The starting design was a helical minibinder of 83 residues, modelled against an intein N-terminal splicing region from Salegentibacter (the target sequence may be one domain of the protein). Its second helix lay across a strand and a helix of the target, with the third helix adding contacts alongside.

Target sequence: MMKKLILTGLLSIFAMNIGLAQTEEQVSAEISVWLSEHFSNESIMDMHVDLDDQEDAYEVKMSDGSEIEFDVEGHPTSIKSKKGFWPEALPENIANYLNTNHKDVKVLKYKKEEDGYEVKLANGTELEFDSNGQVHEEDD

Starting binder sequence: SEEEAYRAFADLFPTKEEKEAMRKVLKPILSYLYIVVLQLQQELLKTEKTGGDPGYIRMLEERIAETQAKINIVVRMKEALKQ

Co-folded model of the target and the binder:
């Protein structure tokens, strides 16, 4: 393969990069805001990006060992936290159910599935919600 | 043109195996750039909330824009290798 062709291609891409810094697509900004809101005392330790994975495109590991996965639009699809996080980080219907029926209880695990959601609470309760965010199974 | 540049880049890897090998090289580069941009954005949010120096804020904004431009280039390179 011609080294000159590779270099020429890369230089052309670099020469075109200035305008791209101004795009409105800001998935990184959305993730940063979300982390600052719900994991404000933690630093980002590692990150893996796989944009072919529409549901788990961004995987972030925080300084306390928490792991968060985000879809390609920057919305969380998995949250694991040993210290726990508050339900406000979750979809509104799920957060409302938890704040009503499990007041002042932190969440340890959230996972968005193809047909619903799984939640594990700090008090040991495990819940399953349907795709509309309505609870349909609750185990203690 | 920009489209021509990414196509020329992808054509340097004519087989599916070669394209996938280059995508594996680009993957950790993209992950590193996201770590950098997220850390800069968190520093900016913290600095703005606490009333930081305007020159420091402008410097953070510049570095964020530069890093996002590099992210976009790597994303476009990976997309061009998908065919």
């Amino acid at each position: 393969m011609m080294k000159k062709l590779i270099l020429t291609g890369l230089l052309s891409i670099f020469a075109m990069n200035i305008g791209l810094a101004q795009t409105e697509e800001q998935v990184s900004a959305e993730i940063s805001v979300w982390l600052s809101e719900h994991f404000s005392n933690e630093s980002i330790m590692d990150m893996h990006v796989d944009l072919d994975d529409q549901e788990d495109a961004y995987e972030v590991k925080m300084s306390d060992g928490s792991e968060i996965e985000f879809d390609v639009e920057g919305h969380p699809t998995s949250i694991k936290s040993k210290k726990g996080f508050w339900p406000e980080a979750l979809p509104e219907n799920i957060a409302n159910y938890l704040n009503t029926n499990h007041k002042d209880v932190k969440v340890l695990k959230y996972k968005k599935e193809e047909d619903g959601y799984e939640v594990k609470l700090a008090n040991g309760t495990e819940l399953e919600f349907d795709s509309n965010g309505q609870v349909h199974e609750e185990d203690d | 043109s920009e489209e021509e540049a990414y196509r020329a880049f992808a054509d340097l890897f004519p087989t599916k195996e070669e394209k996938e090998a280059m995508r594996k090289v680009l993957k950790p580069i993209l992950s590193y750039l996201y770590i950098v941009v997220l850390q800069l954005q968190q520093e900016l949010l913290k600095t703005e909330k606490t009333g930081g120096d305007p020159g420091y804020i402008r410097m953070l904004e510049e570095r964020i824009a530069e890093t996002q431009a590099k992210i976009n280039i790597v994303v476009r390179m990976k997309e061009a290798l998908k065919q």

Along the binder's second helix, Leu30, Tyr34, Ile35 and Leu38 covered a largely nonpolar surface that included target Ile31, Ile44, Met47, Val49 and Leu51, while binder Leu45 rested on target Ser32 and Val33. Binder Ser31 and Gln39 hydrogen-bonded to the target backbone, Gln41 to target Ser28 and Ser32, and Gln68 to target Ser28. Binder Arg23 and Lys82 formed salt bridges with target Asp52.

All structures and binding effects described here were computed, and none was measured. Each mutant carried one swap and was compared with the template, meaning the best design up to that point.

With aspartate in place of Asn72, the binder was predicted to bind far more weakly. This third-helix asparagine had only grazed target Leu20 and Glu25, yet the mutant could not be placed reliably on the target. A negative charge so near Glu25 may have caused repulsion that the neutral amide avoided.

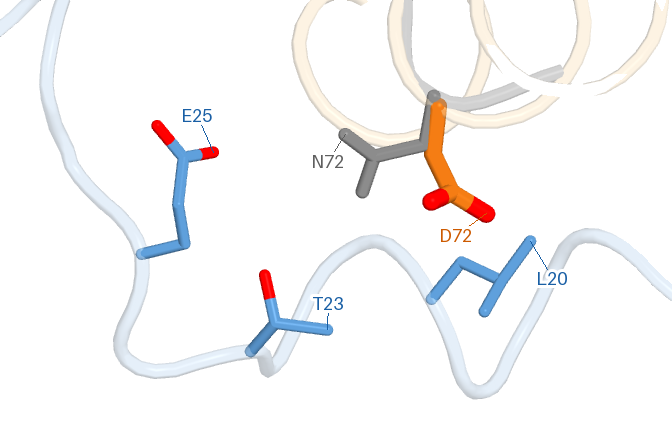
Aspartate (orange) in place of binder Asn72 (gray), overlaid on the template's pose, with target Leu20, Thr23 and Glu25 in blue. Dashes in these pictures mark polar contacts in a single prediction; the description keeps to bonds found in a majority of the models.

Histidine in place of Leu45 made the modelled interaction much weaker. The leucine had lain against target Ser32 and Val33, and with histidine no dependable binding arrangement emerged. A flat, polar ring was probably a poor substitute for an aliphatic side chain next to the valine.

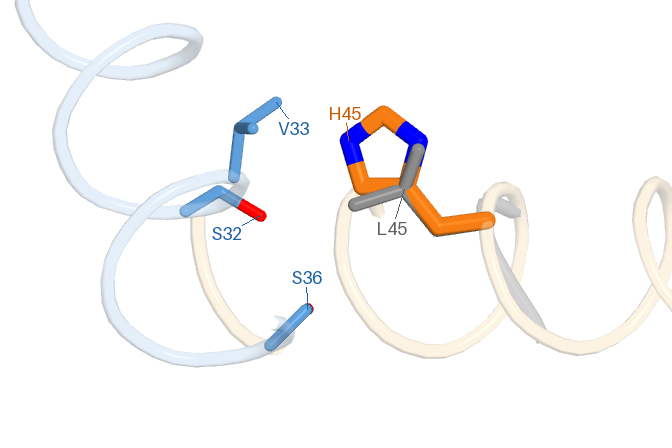
Histidine in place of binder Leu45, with target Ser32, Val33 and Ser36.

Putting alanine in place of Leu38 greatly weakened predicted binding. From the middle of the second helix, the leucine had reached Ser28 and Ile31 on the target's helix as well as target Ile44 and Met47. The mutant had no convincing position on the target, plausibly because a methyl group could not fill the space between these residues.

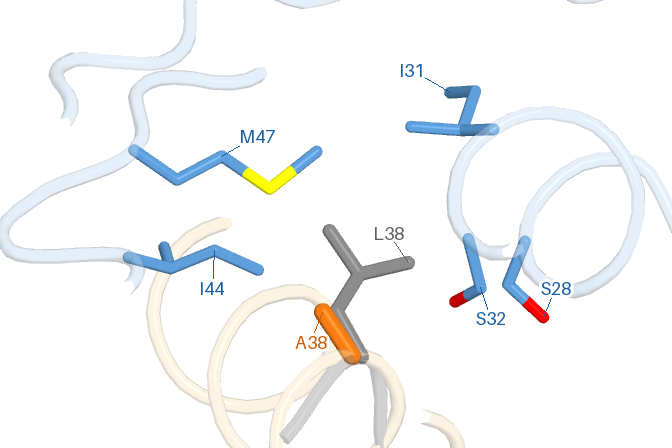
Alanine in place of binder Leu38, overlaid on the template's pose, with target Ser28, Ile31, Ser32, Ile44 and Met47.

The mutant with leucine in place of Gln68 was predicted to bind far more tightly. The glutamine's hydrogen bond to target Ser28 gave way to leucine packing against target Glu25, and the binder shifted. Binder Ile71 now met target Glu24 and binder Asn72 met target Ala21, although binder Glu79 came near the like-charged target Asp52. Broader packing by the third helix, perhaps against the hydrocarbon parts of the glutamates, seems to have outweighed both the lost bond and the charge conflict. This mutant became the template.

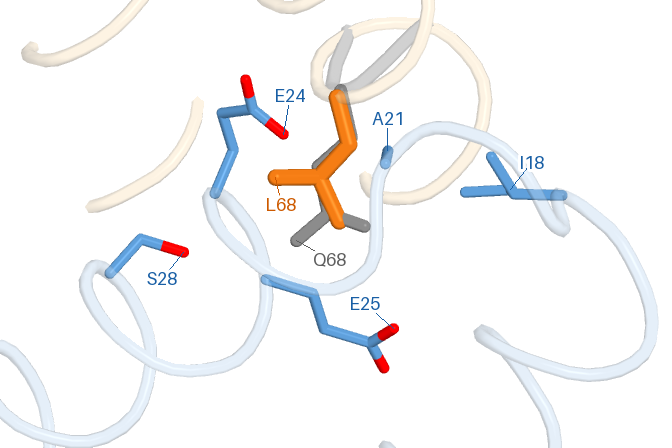
Leucine in place of binder Gln68, with the earlier binder overlaid on the new pose beside target Ile18, Ala21, Glu24, Glu25 and Ser28.

Glutamine in place of Leu12 left predicted binding about the same. This first-helix leucine had no persistent target contact, whereas the glutamine touched target Ile6 in a shifted pose. Binder Phe9 also reached target Leu10, and binder Ala65 and Leu68 reached target Leu20. The added contacts brought no evident benefit, and the swap was not kept.

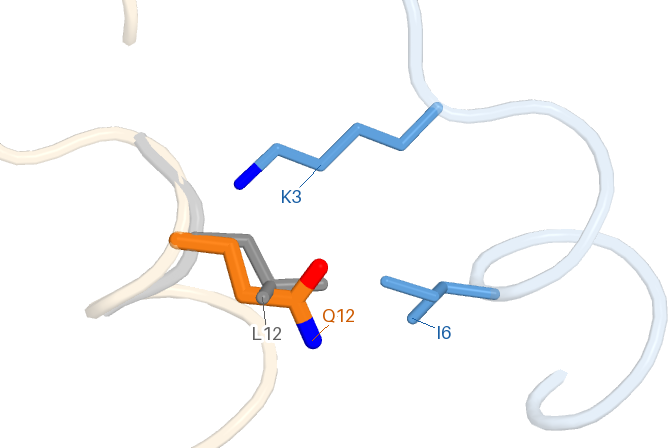
Glutamine in place of binder Leu12, with the template overlaid on the mutant's pose beside target Lys3 and Ile6.

The modelled interaction got much weaker with tryptophan in place of Gln42. The glutamine had only brushed target Ser32, Leu35, Ser36 and Ile44. The indole packed against target Leu35, Ser36, Phe39, Ser40, Ile44 and Met62, but neighbouring binder Gln41 lost its packing against target Ser32. The bulky ring may have disturbed the surrounding fit, though the contacts do not fully explain so large a loss.

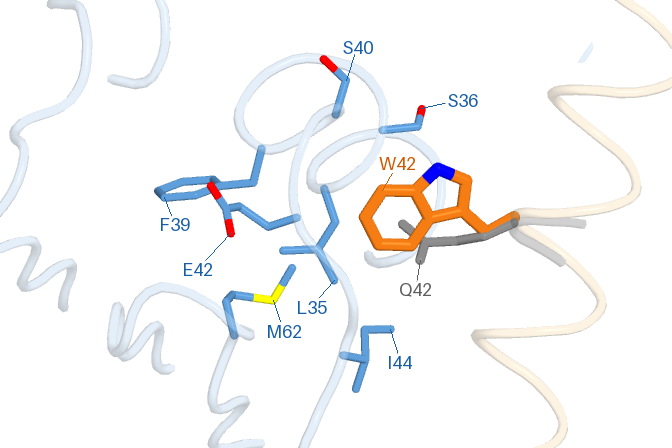
Tryptophan in place of binder Gln42, with target Leu35, Ser36, Phe39, Ser40, Ile44 and Met62.

Methionine in place of Glu61 gave a mutant expected to bind far more weakly. The third-helix glutamate had no lasting contact with the target, yet the mutant could not be positioned with confidence. No lost contact accounts for this. The charge may have mattered to the binder's own helices or surface.

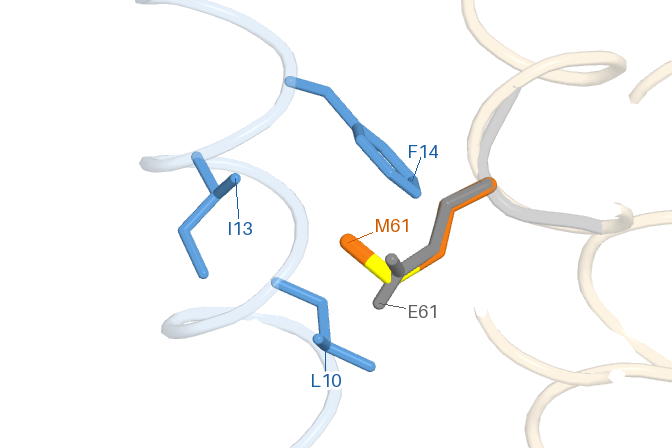
Methionine in place of binder Glu61, overlaid on the template's pose, with target Leu10, Ile13 and Phe14.

With valine in place of Tyr34, predicted binding became much weaker. The tyrosine had lain against target Met47, Val49 and Tyr58. Valine kept the latter two but exchanged Met47 for Glu24 as the binder moved. Binder Ile35 also left target Asp46, binder Val75 left target Leu51, and binder Gln39 lost its hydrogen bond to the backbone of target Ile44. The large ring probably seated the binder in a way that a short, branched side chain could not.

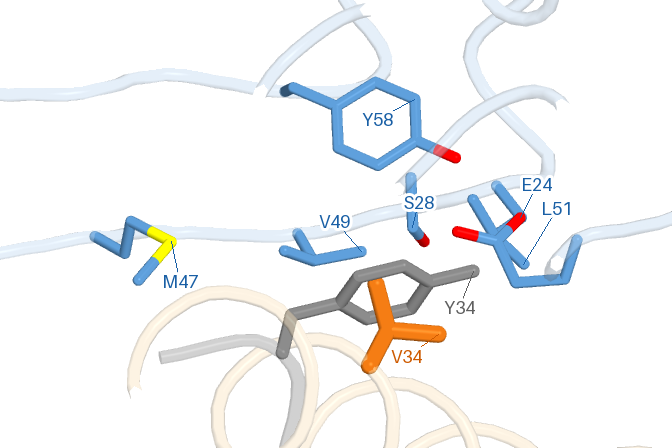
Valine in place of binder Tyr34, with target Glu24, Ser28, Met47, Val49, Leu51 and Tyr58.

Histidine in place of Leu44 made little difference to the modelled interaction. The leucine had touched target Leu10, while the histidine found no regular partner and the pose changed. That nonpolar contact appeared dispensable, and the template stayed as it was.

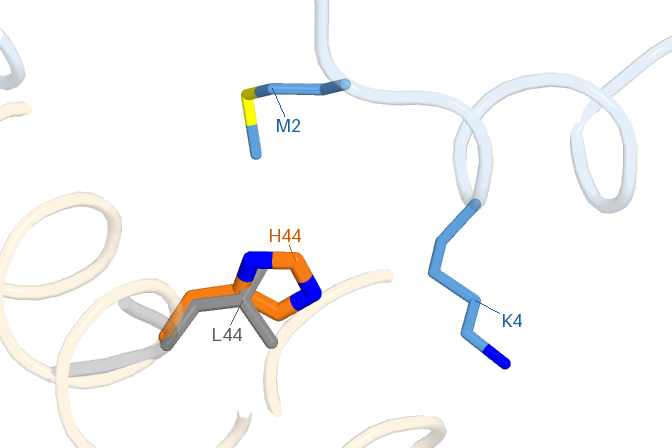
Histidine in place of binder Leu44, with the template overlaid on the mutant's pose beside target Met2 and Lys4.

Phenylalanine in place of Ile35 made the modelled interaction stronger. Isoleucine had covered target Asp46 and Met47, and the ring kept these while extending to Ile44 and Met45. A broad, flat side chain likely suited this stretch of strand and adjoining loop. Binder Gln42 also gained a hydrogen bond to the backbone of target Ser32, and binder Glu79 no longer sat close to target Asp52, either of which may have helped. The swap joined Leu68 in the template.

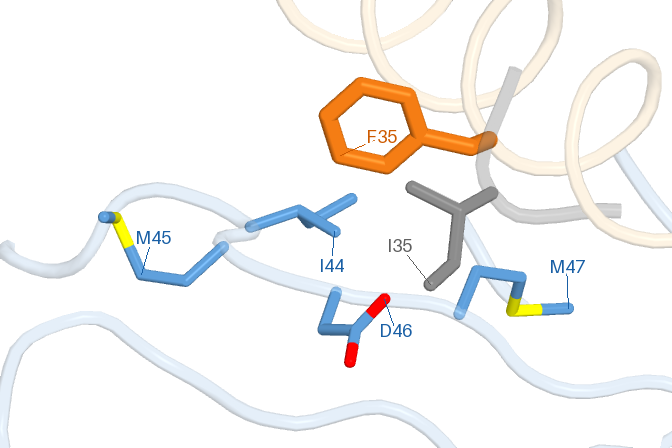
Phenylalanine in place of binder Ile35, with target Ile44, Met45, Asp46 and Met47.

A binder with lysine in place of Arg23 was predicted to bind far more weakly. Arginine had formed a salt bridge with target Asp52, but lysine held no stable contact despite its equal charge. The binder shifted, its Leu45 leaving target Ser32 and Val33 and its Leu68 leaving target Glu24. The bridge may have needed arginine's longer reach and its guanidinium group, which can engage both oxygens of a carboxylate.

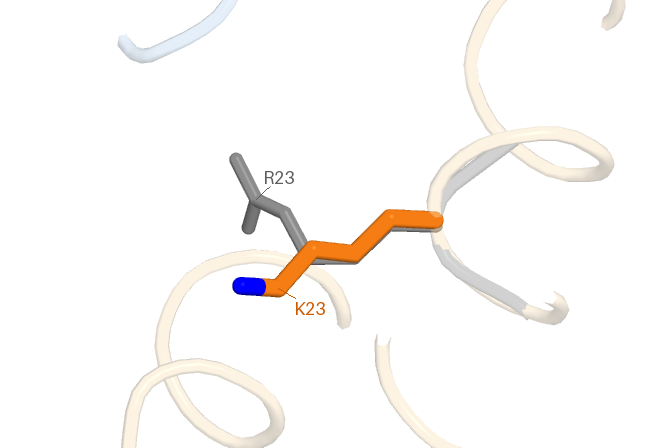
Lysine in place of binder Arg23, with the template overlaid on the mutant's pose and no target residue near enough to draw.

Glutamine in place of Leu12, now tried on the template containing Phe35, left predicted binding essentially unchanged. In this template the leucine did touch target Ile6. The glutamine gave up that contact, and binder Leu68 came away from target Glu24, apparently at little cost. Leucine was retained.

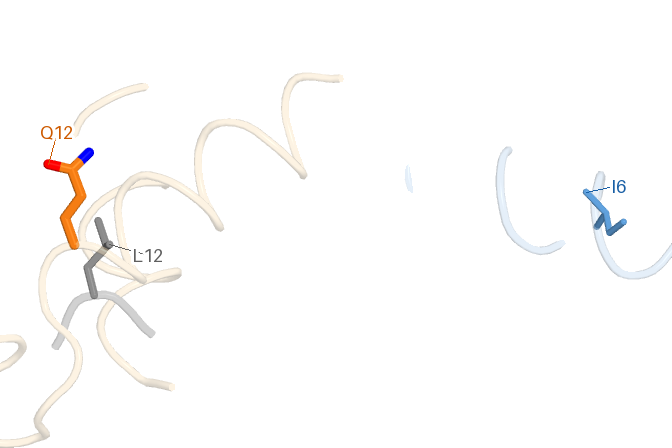
Glutamine in place of binder Leu12, with target Ile6.

The modelled interaction held level with aspartate in place of Glu43. Neither acidic side chain consistently engaged the target, which probably explains why shortening it was tolerated. Binder Asn72 lost a hydrogen bond to target Glu24 without a clear penalty. The swap was not carried forward.

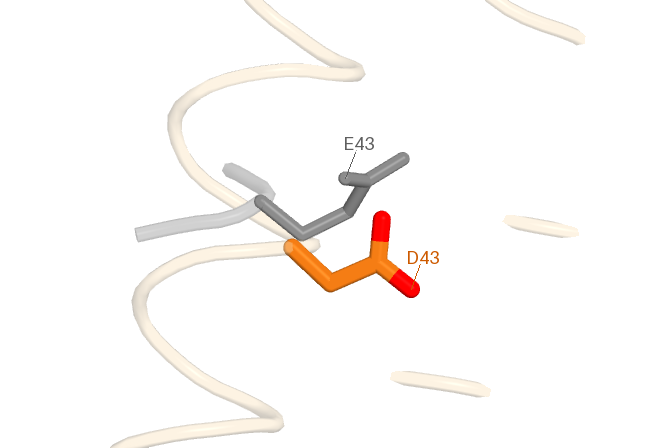
Aspartate in place of binder Glu43, with no target residue near enough to draw.

Arginine in place of Met22 had no clear effect on predicted binding. Although next to binder Arg23, this position made no sustained target contact with either side chain. The added positive charge seemingly found no partner, and the template kept its methionine.

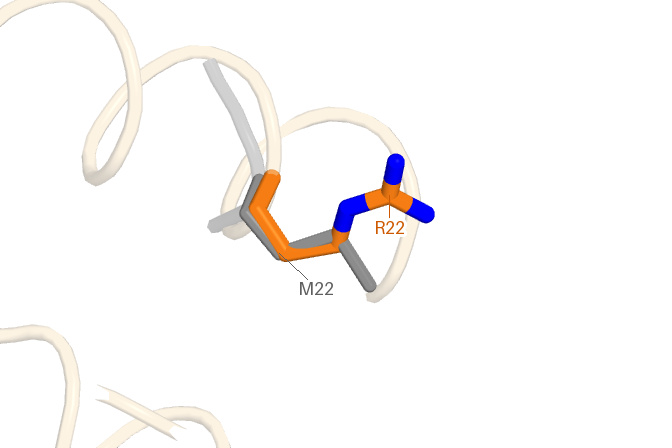
Arginine in place of binder Met22, with no target residue close enough to show.

With glutamine in place of Leu30, the binder was expected to bind much more weakly. Leucine had nestled against target Val49 and Leu51. Glutamine instead hydrogen-bonded to the backbone of target Ser40, and binder Lys27 lost its packing against target Asp50. A polar amide presumably suited the nonpolar patch poorly, and the new bond did not compensate.

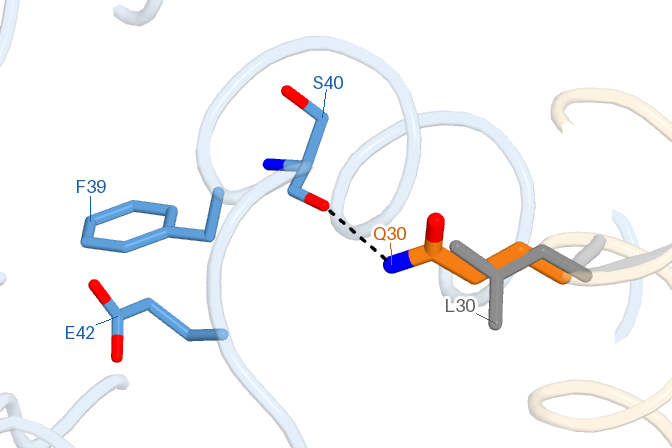
Glutamine in place of binder Leu30, with the template overlaid on the mutant's pose beside target Phe39, Ser40 and Glu42.

The mutant carrying valine in place of Ala69 was predicted to bind about as tightly as the template. Alanine had skimmed target Asn17 and Ala21, and valine established no firm contact. Extra nonpolar bulk at this edge appeared to add nothing, and it was not adopted.

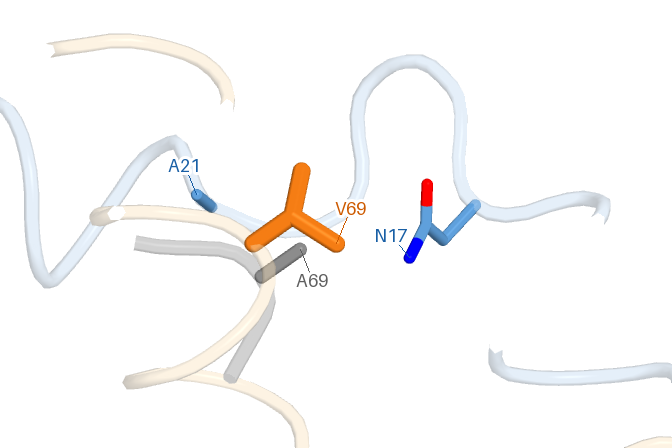
Valine in place of binder Ala69, with target Asn17 and Ala21.

Isoleucine in place of Leu12 left the modelled interaction much as it was. The contact with target Ile6 disappeared, while binder Asn72 gained packing and a hydrogen bond with target Asn17, and binder Arg76 met target Leu20. These changes were probably minor or offsetting, and the template stood.

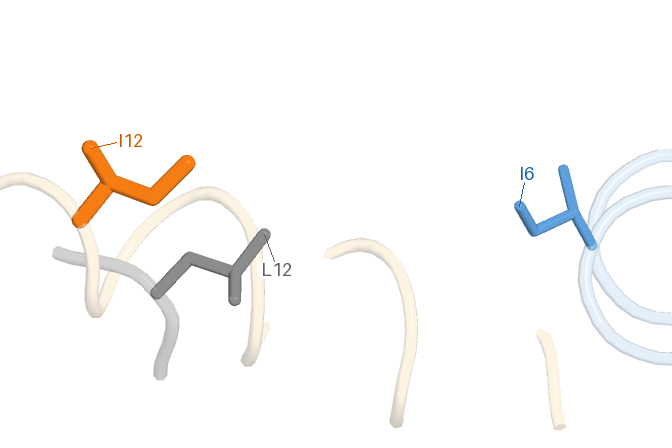
Isoleucine in place of binder Leu12, with target Ile6.

Predicted binding was similar with tyrosine in place of Leu12. The tyrosine did not keep leucine's contact with target Ile6, and in the shifted pose target Glu24 lost both its packing with binder Leu68 and its hydrogen bond with binder Asn72. None of these seemed essential. The swap was set aside.

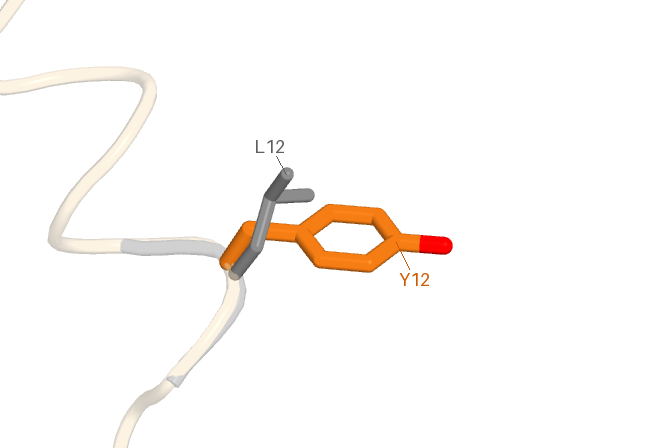
Tyrosine in place of binder Leu12, with the template overlaid on the mutant's pose and no target residue near enough to draw.

Phenylalanine in place of Leu12 made the modelled interaction neither clearly stronger nor weaker. The ring found no lasting partner to replace target Ile6, and the hydrogen bond between binder Asn72 and target Glu24 was lost. Position 12 appeared too peripheral for its side chain to matter much, and leucine stayed.

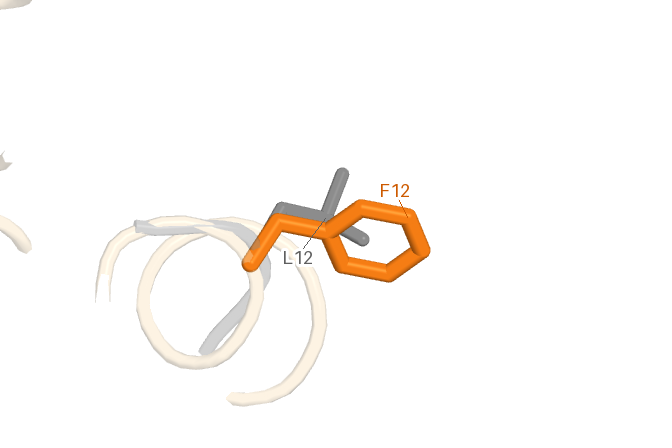
Phenylalanine in place of binder Leu12, with the template overlaid on the mutant's pose and no target residue close enough to show.

The best design overall carried leucine in place of Gln68 and phenylalanine in place of Ile35. It was predicted to bind far more tightly than the starting design, and its interface was modelled with confidence.

Final binder sequence: SEEEAYRAFADLFPTKEEKEAMRKVLKPILSYLYFVVLQLQQELLKTEKTGGDPGYIRMLEERIAETLAKINIVVRMKEALKQ

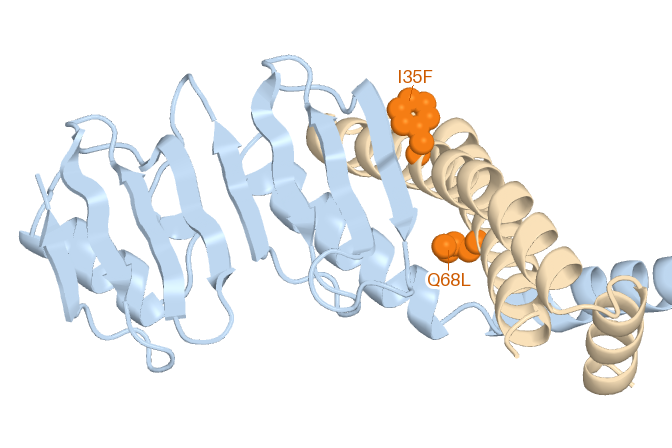
The final complex, with the target in pale blue, the binder in pale orange, and binder Phe35 and Leu68 as orange spheres.

For this target, the predictions favored a row of sizeable hydrophobic side chains along the binder's second helix: Leu30 on target Val49 and Leu51, Tyr34 on target Met47, Val49 and Tyr58, Phe35 across target Ile44 to Met47, Leu38 between the target's helix and strand, and Leu45 on target Ser32 and Val33. On the third helix they favored leucine over glutamine at position 68, against target Glu24 and Glu25. Arginine was preferred to lysine at binder position 23 for the salt bridge with target Asp52. Hydrogen bonds from binder Ser31 and Gln41 and salt bridges from binder Lys27 and Lys82 accompanied this core, though no swap tested them.

The predictions argued against shrinking binder Tyr34 or Leu38, making Leu30 or Leu45 polar, crowding position 42 with tryptophan, putting a negative charge at position 72, or exchanging Glu61 for methionine. Binder positions 12, 22, 43, 44 and 69 tolerated the swaps tried but gained nothing from them. The predicted gains came from hydrophobic side chains that extended the packing at positions already in firm contact with the target.